The target is YjfA family protein from Archangium, and the binder is a 72-residue minibinder.

Target sequence: MKKLLMPITMLTLAACGGAPTEGTDDTTGAVEQGAGGCNGSCVNKSPITTGCDNDAVSVYNQKAPIYGAAGSAAGSGAYLGYVELRWSASCQANWARVVVTNSAMRGKSVEVVLQEYNYGGRVLEWFTVPSNAPIPYYIWTGMWDGQVDMRGCGWIEWANQANCTNWG

Starting binder sequence: MDLRNAIVLARFTSRDAESGKSFTVDFIREKGAPPDSVEVFITDPEGVPEADKKRNVRFLVMLLRQGRLFPR

Modelled complex:
């Protein structure tokens, strides 16, 4: 297997006492305190309300791109956004996220799925991008067990293909 | 359909992030069907709009056709 493991997922970027404002979910290196706010299992819980996103990283730093088809409002071949597999060391959890980066996708459907390697499925979330949405626009699944191989797959209306992250 | 007569190959809980409504999409193989057969079975107690269900299923079928719905 040539698939690279994440570099040490317990990055030494300890939280320094300031928490990011709500809505910060990029890999800015933020490490939060109080992770483990799942109060038991993180399965099927929000990575935002639990605080698990505060220390989240994108597995392999991968942003799997999504491109428009001929019928897309952005035009054929246009970059629409990407899908990520997220991981929180503090919560030991995975979830999938799609980030829409093209404003022509306002009013269009966005779909994201979290898949488990040996199960073949888990959770799909979908949302219509609001007509006044800020760009980038984010949609994500609930969390699943991060010690099981997972991946994220995404689609943005009308992408020419769905795309997926590597398993991680 | 009674899923006791089928093998569930993959199950997705599909949720509208805006409304919170959900439905289940099962990829199944009926007992005795050829080993490469796959059917879609939808369970929708909350009444998700048909257009949204069709879009969700098309996305998942796209993954199936790309060889990305199942691990192998």
């Amino acid at each position: 297997m040539k698939k690279l493991l994440m570099p040490i997922t317990m990055l030494t970027l300890a939280a320094c006492g300031g928490a990011p404002t709500e809505g910060t979910d990029d890999t800015t290196g933020a490490v939060e305190q109080g992770a483990g706010g799942c109060n038991g299992s993180c399965v099927n819980k929000s990575p935002i309300t639990t605080g698990c996103d505060n220390d989240a990283v994108s597995v392999y730093n991968q942003k799997a791109p999504i491109y428009g088809a001929a019928g897309s409002a952005a035009g054929s071949g246009a970059y629409l956004g990407y899908v990520e597999l997220r991981w929180s060391a503090s919560c030991q959890a995975n979830w999938a996220r799609v980030v829409v980066t093209n404003s022509a996708m306002r009013g269009k459907s966005v779909e994201v799925v979290l898949q488990e390697y040996n199960y073949g499925g888990r959770v799909l979330e979908w949302f219509t991008v609001p007509s006044n949405a800020p760009i980038p626009y984010y949609i994500w699944t609930g969390m699943w067990d991060g010690q099981v191989d997972m991946r994220g797959c995404g689609w943005i209306e009308w992408a020419n293909q769905a795309n997926c992250t590597n398993w991680g | 359909m009674d899923l006791r007569n089928a093998i569930v190959l993959a199950r997705f809980t599909s949720r509208d992030a805006e409304s919170g409504k959900s439905f289940t999409v099962d990829f199944i193989r009926e007992k005795g069907a050829p080993p490469d057969s796959v059917e879609v079975f939808i369970t929708d107690p909350e009444g998700v709009p048909e257009a949204d269900k069709k879009r969700n299923v098309r996305f998942l079928v796209m993954l199936l056709r790309q060889g990305r719905l199942f691990p192998r």

Every structure and every effect described here is computed by a model, and no experiment has yet tested any of them.

What happens when the binder's C-terminal loop gives up two apolar residues? The first step makes two swaps, L69T and P71M. L69 makes a backbone H-bond to the target's Q115, while P71 rests against the target's Y117 and W167. Together the swaps are predicted to leave the stability of the complex about where it was, so the starting design stays the current lead. T69 now only grazes the target's Y119, M71 has no lasting contact, and neighbouring R68 loses its H-bonds to Q115, R151 and A162. Yet on the helix, R55 gains a salt bridge with the target's E111, and N56 and L63 reach L124 and V113. Perhaps these gains offset the losses in the loop.

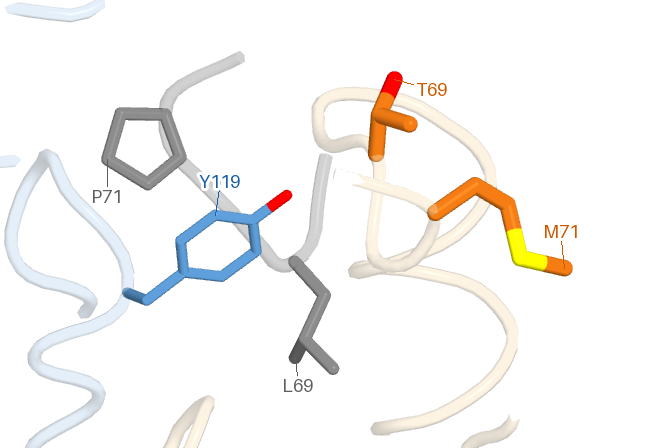
Close-up of L69T and P71M, with the old binder laid onto the new pose: old side chains gray, new ones orange, and the target's Y119 blue. In every panel, a dashed line is a polar contact in that particular model; a bond that most other predictions lack is treated as absent in the text.

Can a positive charge replace a flexible, apolar side chain on the helix? The swap is M62R, and M62 lies against the target's W155, Q161 and A162. This step is predicted to destabilize the complex, by a plain margin, and the current lead is kept. The model doesn't place R62 reliably enough to read its contacts. A likely reason is that a charged group is costly to bury beside apolar surface such as W155 and A162.

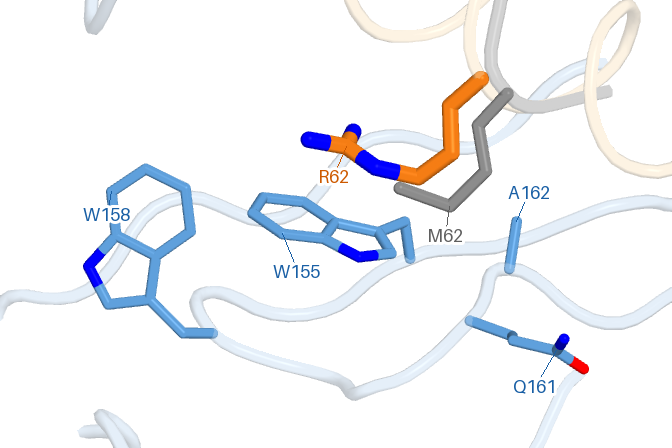
Close-up of M62R, with the target's W155, W158, Q161 and A162.

How much do the side chains at two loop positions matter? This step combines E18K, which reverses a charge, with P71A, which trims a ring. E18 touches the target's F127, and P71 touches Y117 and W167. No real change in stability is predicted, and the current lead stands. K18 still meets F127, and A71 still meets Y117 and W167, which probably explains why so little shifts. Elsewhere, the binder's R11 loses its contact with the target's Y119, and its A17 gains one with G18.

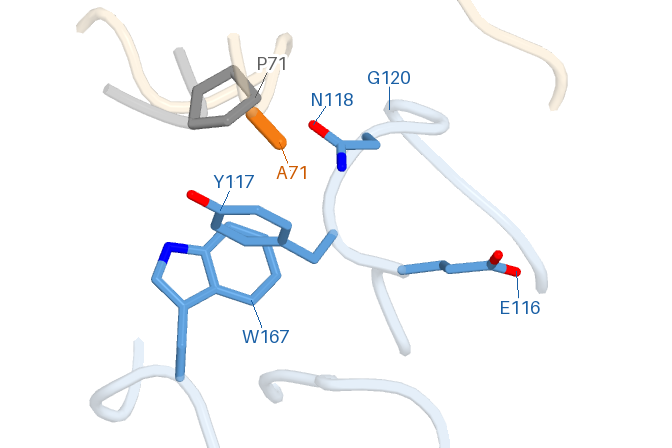
Close-up of P71A, with the target's E116, Y117, N118, G120 and W167.

Does strand 1 need its aromatic residue? Here F12N comes together with R55M on the helix. F12 sits against the target's V113 and G121, and R55 against S109. The pair is predicted to destabilize the complex by a large margin, so the current lead remains. Neither new side chain has a trustworthy position. N is smaller and more polar than F, so it probably fills the space by V113 less well, but the result can't be divided between the two swaps.

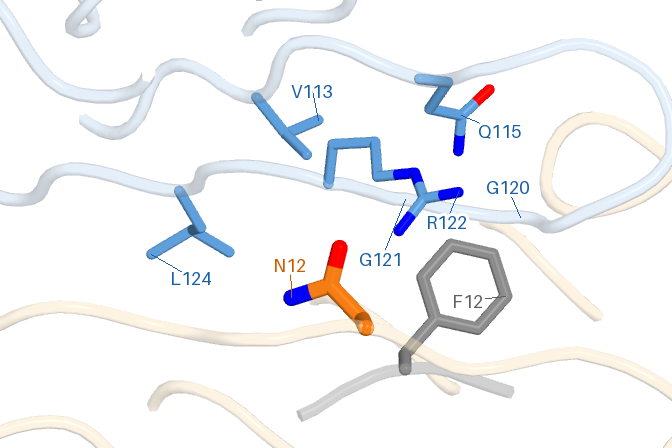
Close-up of F12N, with the target's V113, Q115, G120, G121, R122 and L124.

What does a single hydroxyl group do in the middle of strand 1? The swap is S14A, made alone, and S14 lies against the target's L124. Removing that hydroxyl is predicted to stabilize the complex, and the effect is large. The design with A14 becomes the current lead. A14 touches W126 as well as L124, while on the helix R55 forms a salt bridge with E111 and N56 now rests against E111 and L124. The likely reason is that a small apolar side chain suits this apolar patch better than a polar one.

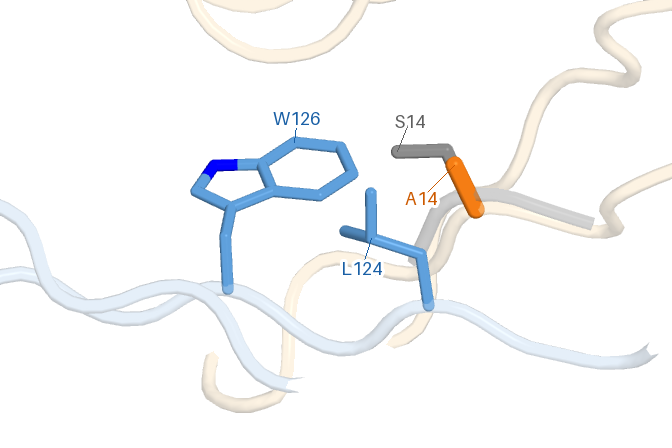
Close-up of S14A, with the target's L124 and W126.

If a residue works through its backbone, does its side chain matter? T13, next door on the strand, pairs backbone to backbone with the target's R122 and L124. The swap T13S removes one methyl group. It is predicted to make almost no difference to stability, and the current lead doesn't change. S13 keeps both backbone partners, which fits the result, since this swap leaves the backbone itself chemically the same.

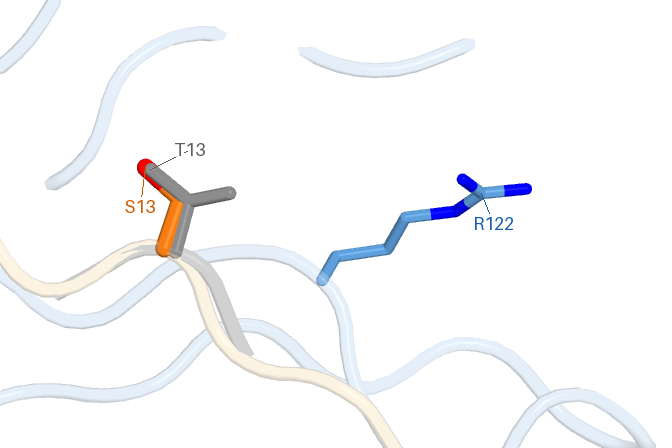
Close-up of T13S, with the target's R122.

If an apolar residue suits position 14, would a bigger one suit it more? The swap is A14M, replacing a side chain that touches the target's L124 and W126. The complex is predicted to be destabilized, and heavily, so A14 stays in the current lead. M14 still meets L124 but no longer W126, and N56 on the helix loses its own contact with L124. Size is the probable culprit: the longer side chain seems to disturb a close fit.

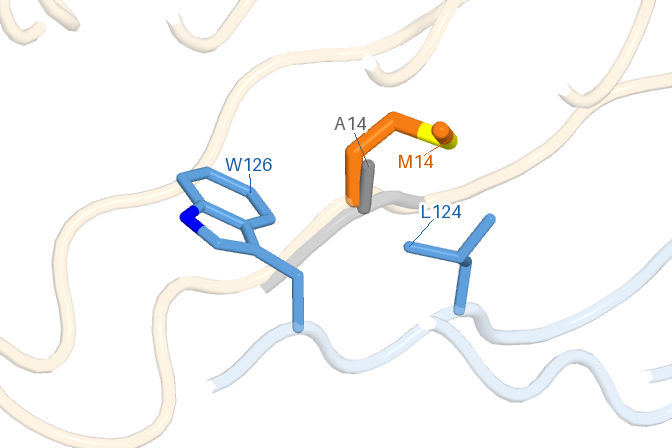
Close-up of A14M, with the target's L124 and W126.

Would an apolar residue do better than an acid beside a tryptophan? D16, near the end of strand 1, touches the target's W126, and the swap is D16I. The prediction is a large destabilization of the complex, and the current lead holds. I16 has no dependable position in the model. The contacts don't explain the size of this loss; all that can be said is that the swap removes a negative charge and adds apolar bulk.

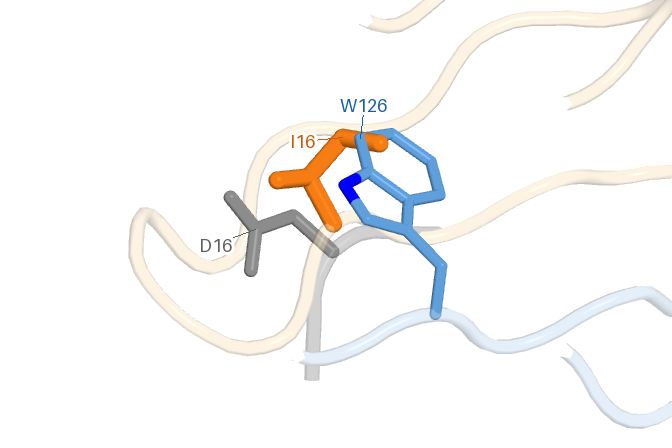
Close-up of D16I, the variant laid onto the earlier design's pose, with the target's W126.

Does a different apolar residue at position 16 change the answer, with a second swap on the helix? This step pairs D16V with Q66M. D16 touches the target's W126, and the side chain of Q66 H-bonds to the backbone of A162. Again the complex is predicted to be strongly destabilized, and the current lead is unchanged. Neither new residue is placed with confidence. M can't replace the H-bond made by Q66, which may add to the cost, but the two effects can't be separated.

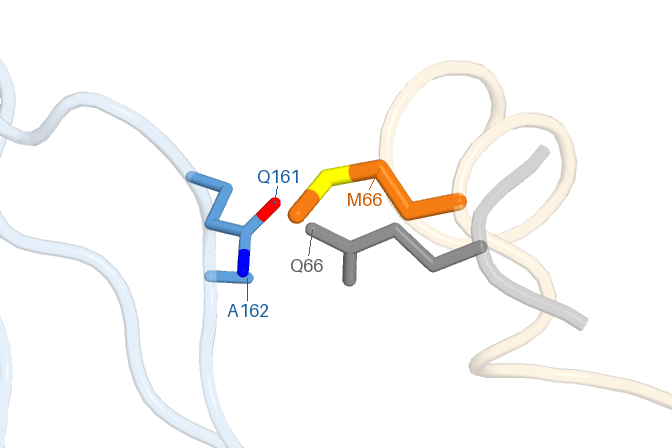
Close-up of Q66M, with the target's Q161 and A162.

Can two positions take more apolar bulk if their contacts survive? The swaps are A17V and N56L. A17 touches the target's G18 and F127 and pairs backbone to backbone with W126, while N56 lies against E111, L124 and W126. Together they are predicted to destabilize the complex by a wide margin, and the current lead stays. Yet V17 and L56 keep all of those contacts, and the only listed loss is a backbone pairing between the binder's R11 and the target's R122. Contacts alone don't account for so large an effect, though an apolar L beside the charged E111 is one possible problem.

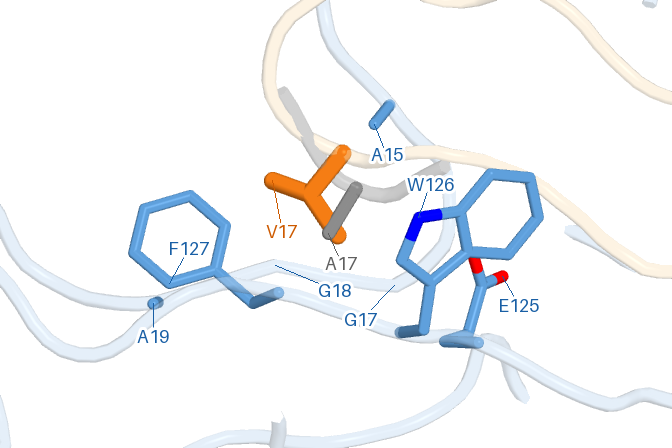
Close-up of A17V, with the target's A15, G17, G18, A19, E125, W126 and F127.

What if position 14 grows only a little, while position 56 shrinks? A14V adds a small branch where A14 meets the target's L124 and W126, and N56A strips the polar group from a residue that touches E111, L124 and W126. This combination, too, is predicted to destabilize the complex severely, leaving the current lead in place. Neither residue has a reliable pose. V is bulkier than A, so crowding at position 14 is a fair guess, but N56A may share the blame.

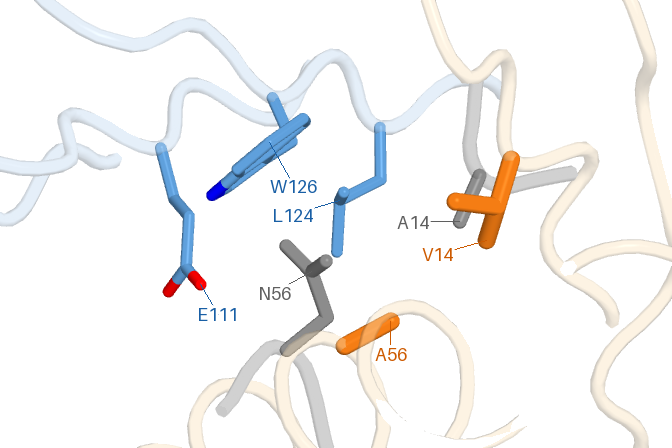
Close-up of N56A and A14V, with the target's E111, L124 and W126.

Can the helix carry more negative charge? This step makes N56E and L63E together. N56 rests against the target's E111, L124 and W126, and L63 against C153 and A162. The complex is predicted to be much less stable, and the current lead survives. Both new side chains are too uncertain to assign contacts. E56 would bring a second negative charge near E111, and such charges repel, but L63E could be just as responsible.

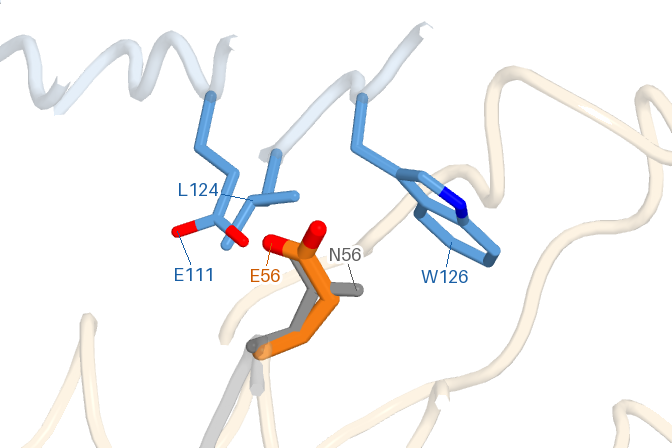
Close-up of N56E, the variant laid onto the earlier design's pose, with the target's E111, L124 and W126.

How much does one salt bridge on the strand count for? R15 forms one with the target's E125, lies against that same residue, and pairs through its backbone with L124 and W126. The swap R15L stands alone. A large destabilization of the complex is predicted, and R15 remains in the current lead. L15 can't be placed with confidence. The simplest reading is that L, having no charge, can't form a salt bridge with E125.

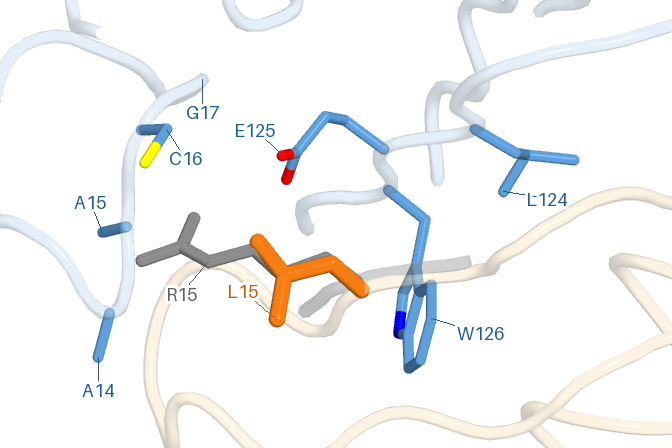
Close-up of R15L, with the target's A14, A15, C16, G17, L124, E125 and W126.

Could an aromatic residue on the helix make up for putting the hydroxyl back at position 14? The swaps are A14S and M62Y. A14 touches the target's L124 and W126, and M62 touches W155, Q161 and A162. The pair is predicted to destabilize the complex by a large amount, and the current lead is retained. Neither new pose is clear. A14S exactly undoes the earlier gain from S14A, so a big loss is expected from that swap alone, and the effect of Y62 stays hidden.

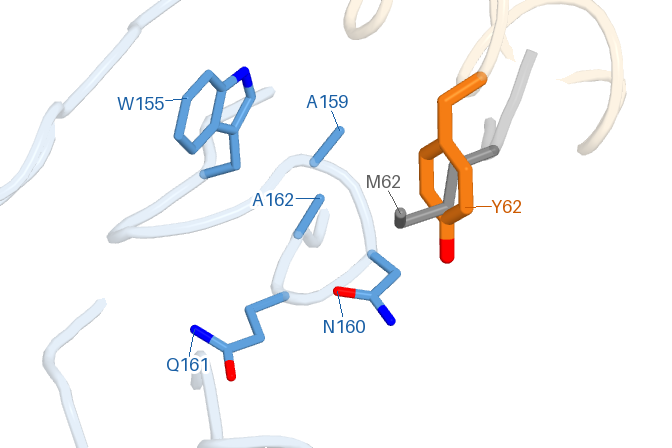
Close-up of M62Y, with the target's W155, A159, N160, Q161 and A162.

What about swaps that keep the chemical character of each position? This step joins N56T, one polar residue for another, with R68K, one positive charge for another. N56 lies against the target's E111, L124 and W126. R68 makes backbone H-bonds to Q115 and R151, its side chain H-bonds to N163 and to the backbone of A162, and it also touches C164. The pair is predicted to stabilize the complex by a clear margin, though not a large one, and the design carrying A14, T56 and K68 becomes the current lead. T56 H-bonds to E111 and still touches L124. K68 keeps everything except the H-bond to A162, and Q66 gains contact with Q161. The new H-bond to E111 may help, but neither swap has been tried alone.

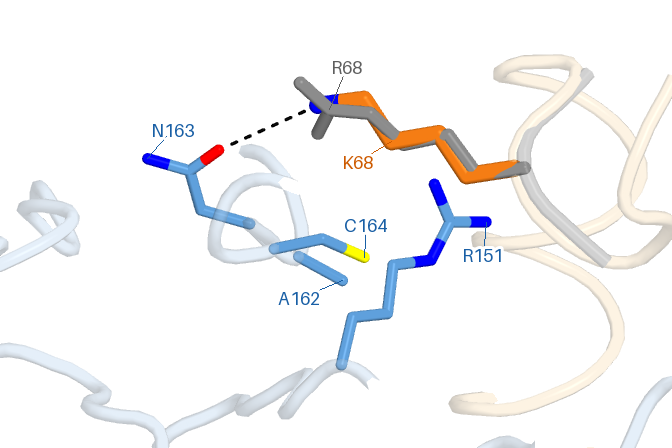
Close-up of R68K, with the target's R151, A162, N163 and C164.

Can an aromatic ring be added at one position and removed at another? D16F puts a ring where D16 meets the target's W126. F59L takes one from the helix, where F59 touches E111, V113, L124, C153, G154, W155 and A162. The complex is predicted to be strongly destabilized, and the current lead is kept. Both replacements lack a dependable pose. L is smaller than F and not aromatic, so it probably can't cover so broad a patch, although D16F clouds the reading.

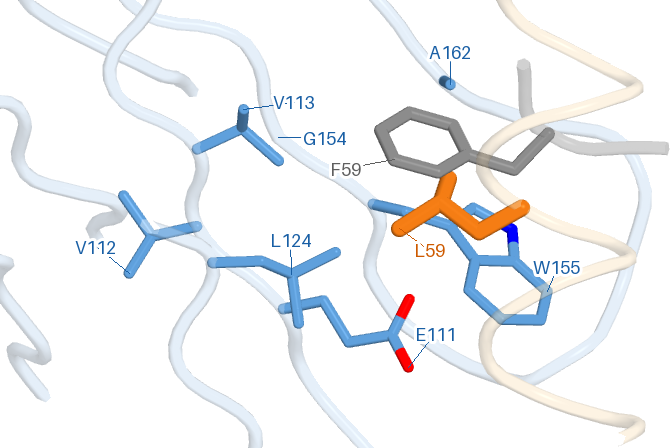
Close-up of F59L, with the target's E111, V112, V113, L124, G154, W155 and A162.

What if proline enters the paired strand while the helix loses a little reach? The swaps are R15P and Q66N. R15 has its salt bridge with the target's E125 and its backbone pairing with L124 and W126; Q66 touches Q161, and its side chain H-bonds to the backbone of A162. The prediction is a severe destabilization of the complex, so the current lead goes on unchanged. Neither new residue is confidently placed. Proline has no charge and is poorly suited to backbone pairing, which probably hurts, but the share due to Q66N is unknown.

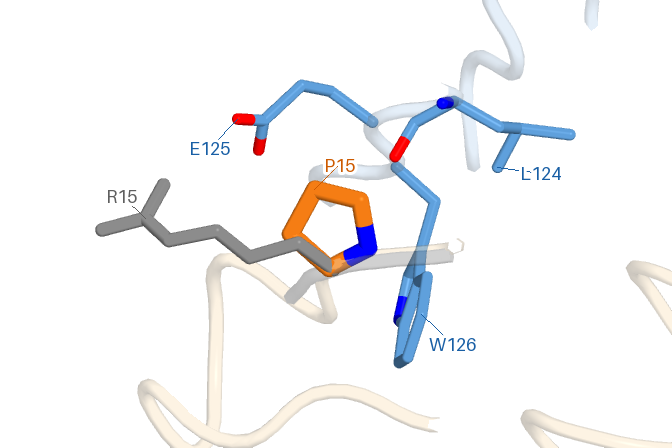
Close-up of R15P, the variant laid onto the earlier design's pose, with the target's L124, E125 and W126.

Does strand 2 need an aromatic residue to meet a tryptophan? F23 touches the target's W126, and the swap is F23M. Stability is predicted to stay about the same, and the current lead isn't replaced. M23 still touches W126. Both side chains are large and apolar, which is probably enough here.

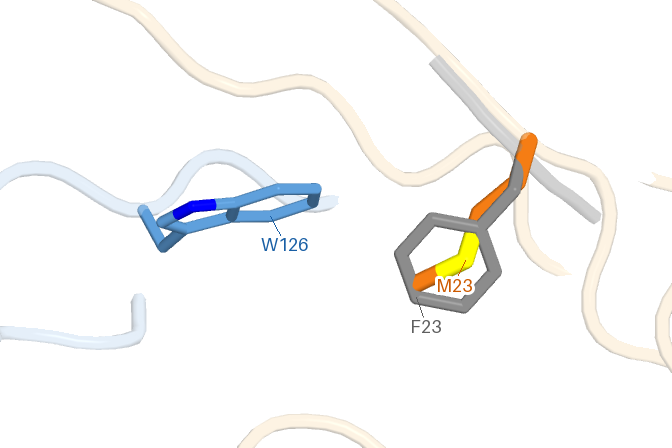
Close-up of F23M, with the target's W126.

With no more steps to follow, the best design overall is the one with S14A, N56T and R68K, and it is predicted to be far more stable in complex with the target than the starting design.

Final binder sequence: MDLRNAIVLARFTARDAESGKSFTVDFIREKGAPPDSVEVFITDPEGVPEADKKRTVRFLVMLLRQGKLFPR

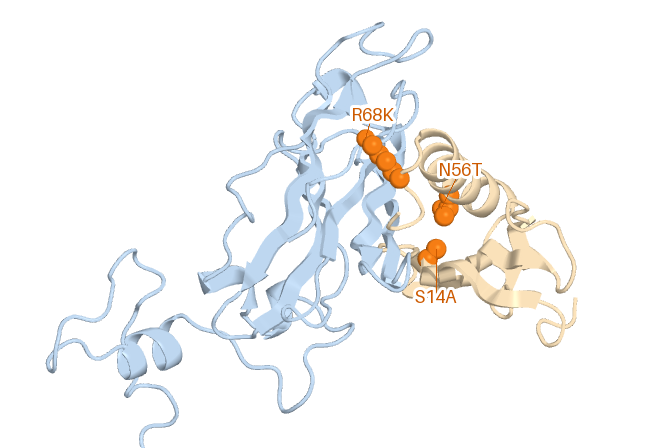
The whole final complex, target pale blue and binder pale orange, with the side chains that differ from the start as orange spheres.

So what does this target want from a binder? Along strand 1, the predictions favor a small apolar residue at position 14, against the target's L124 and W126. A is favored there over S and over M, each in a clean comparison, and V fails in a pair. Next to it, they favor R15, which can pair with E125 while its backbone pairs with L124 and W126, and D16, for which every apolar replacement fails, though only I was tried alone and the contacts don't say why. F12 looks worth keeping by V113, with the doubt that its only replacement came with a second swap. Position 13 works through its backbone and accepts T or S.

On the helix, the predictions favor an apolar, uncharged M62 against W155 and A162. F59 and L63 appear to want large apolar side chains, and Q66 a side chain that can H-bond to the backbone of A162, but those three were tested only in pairs. Position 56 faces E111 and seems to suit a polar, uncharged residue: T does well alongside K68, while L, A and E all sit in failing pairs.

The edges are more forgiving. Position 23 accepts F or M against W126, and the loop positions 18, 69 and 71 tolerate the paired swaps tried there. At position 68, K serves at least as part of a successful pair, keeping its backbone H-bonds to Q115 and R151.

What the predictions advise against is bulk at position 14, loss of the charge at 15 or 16, and a positive charge at 62.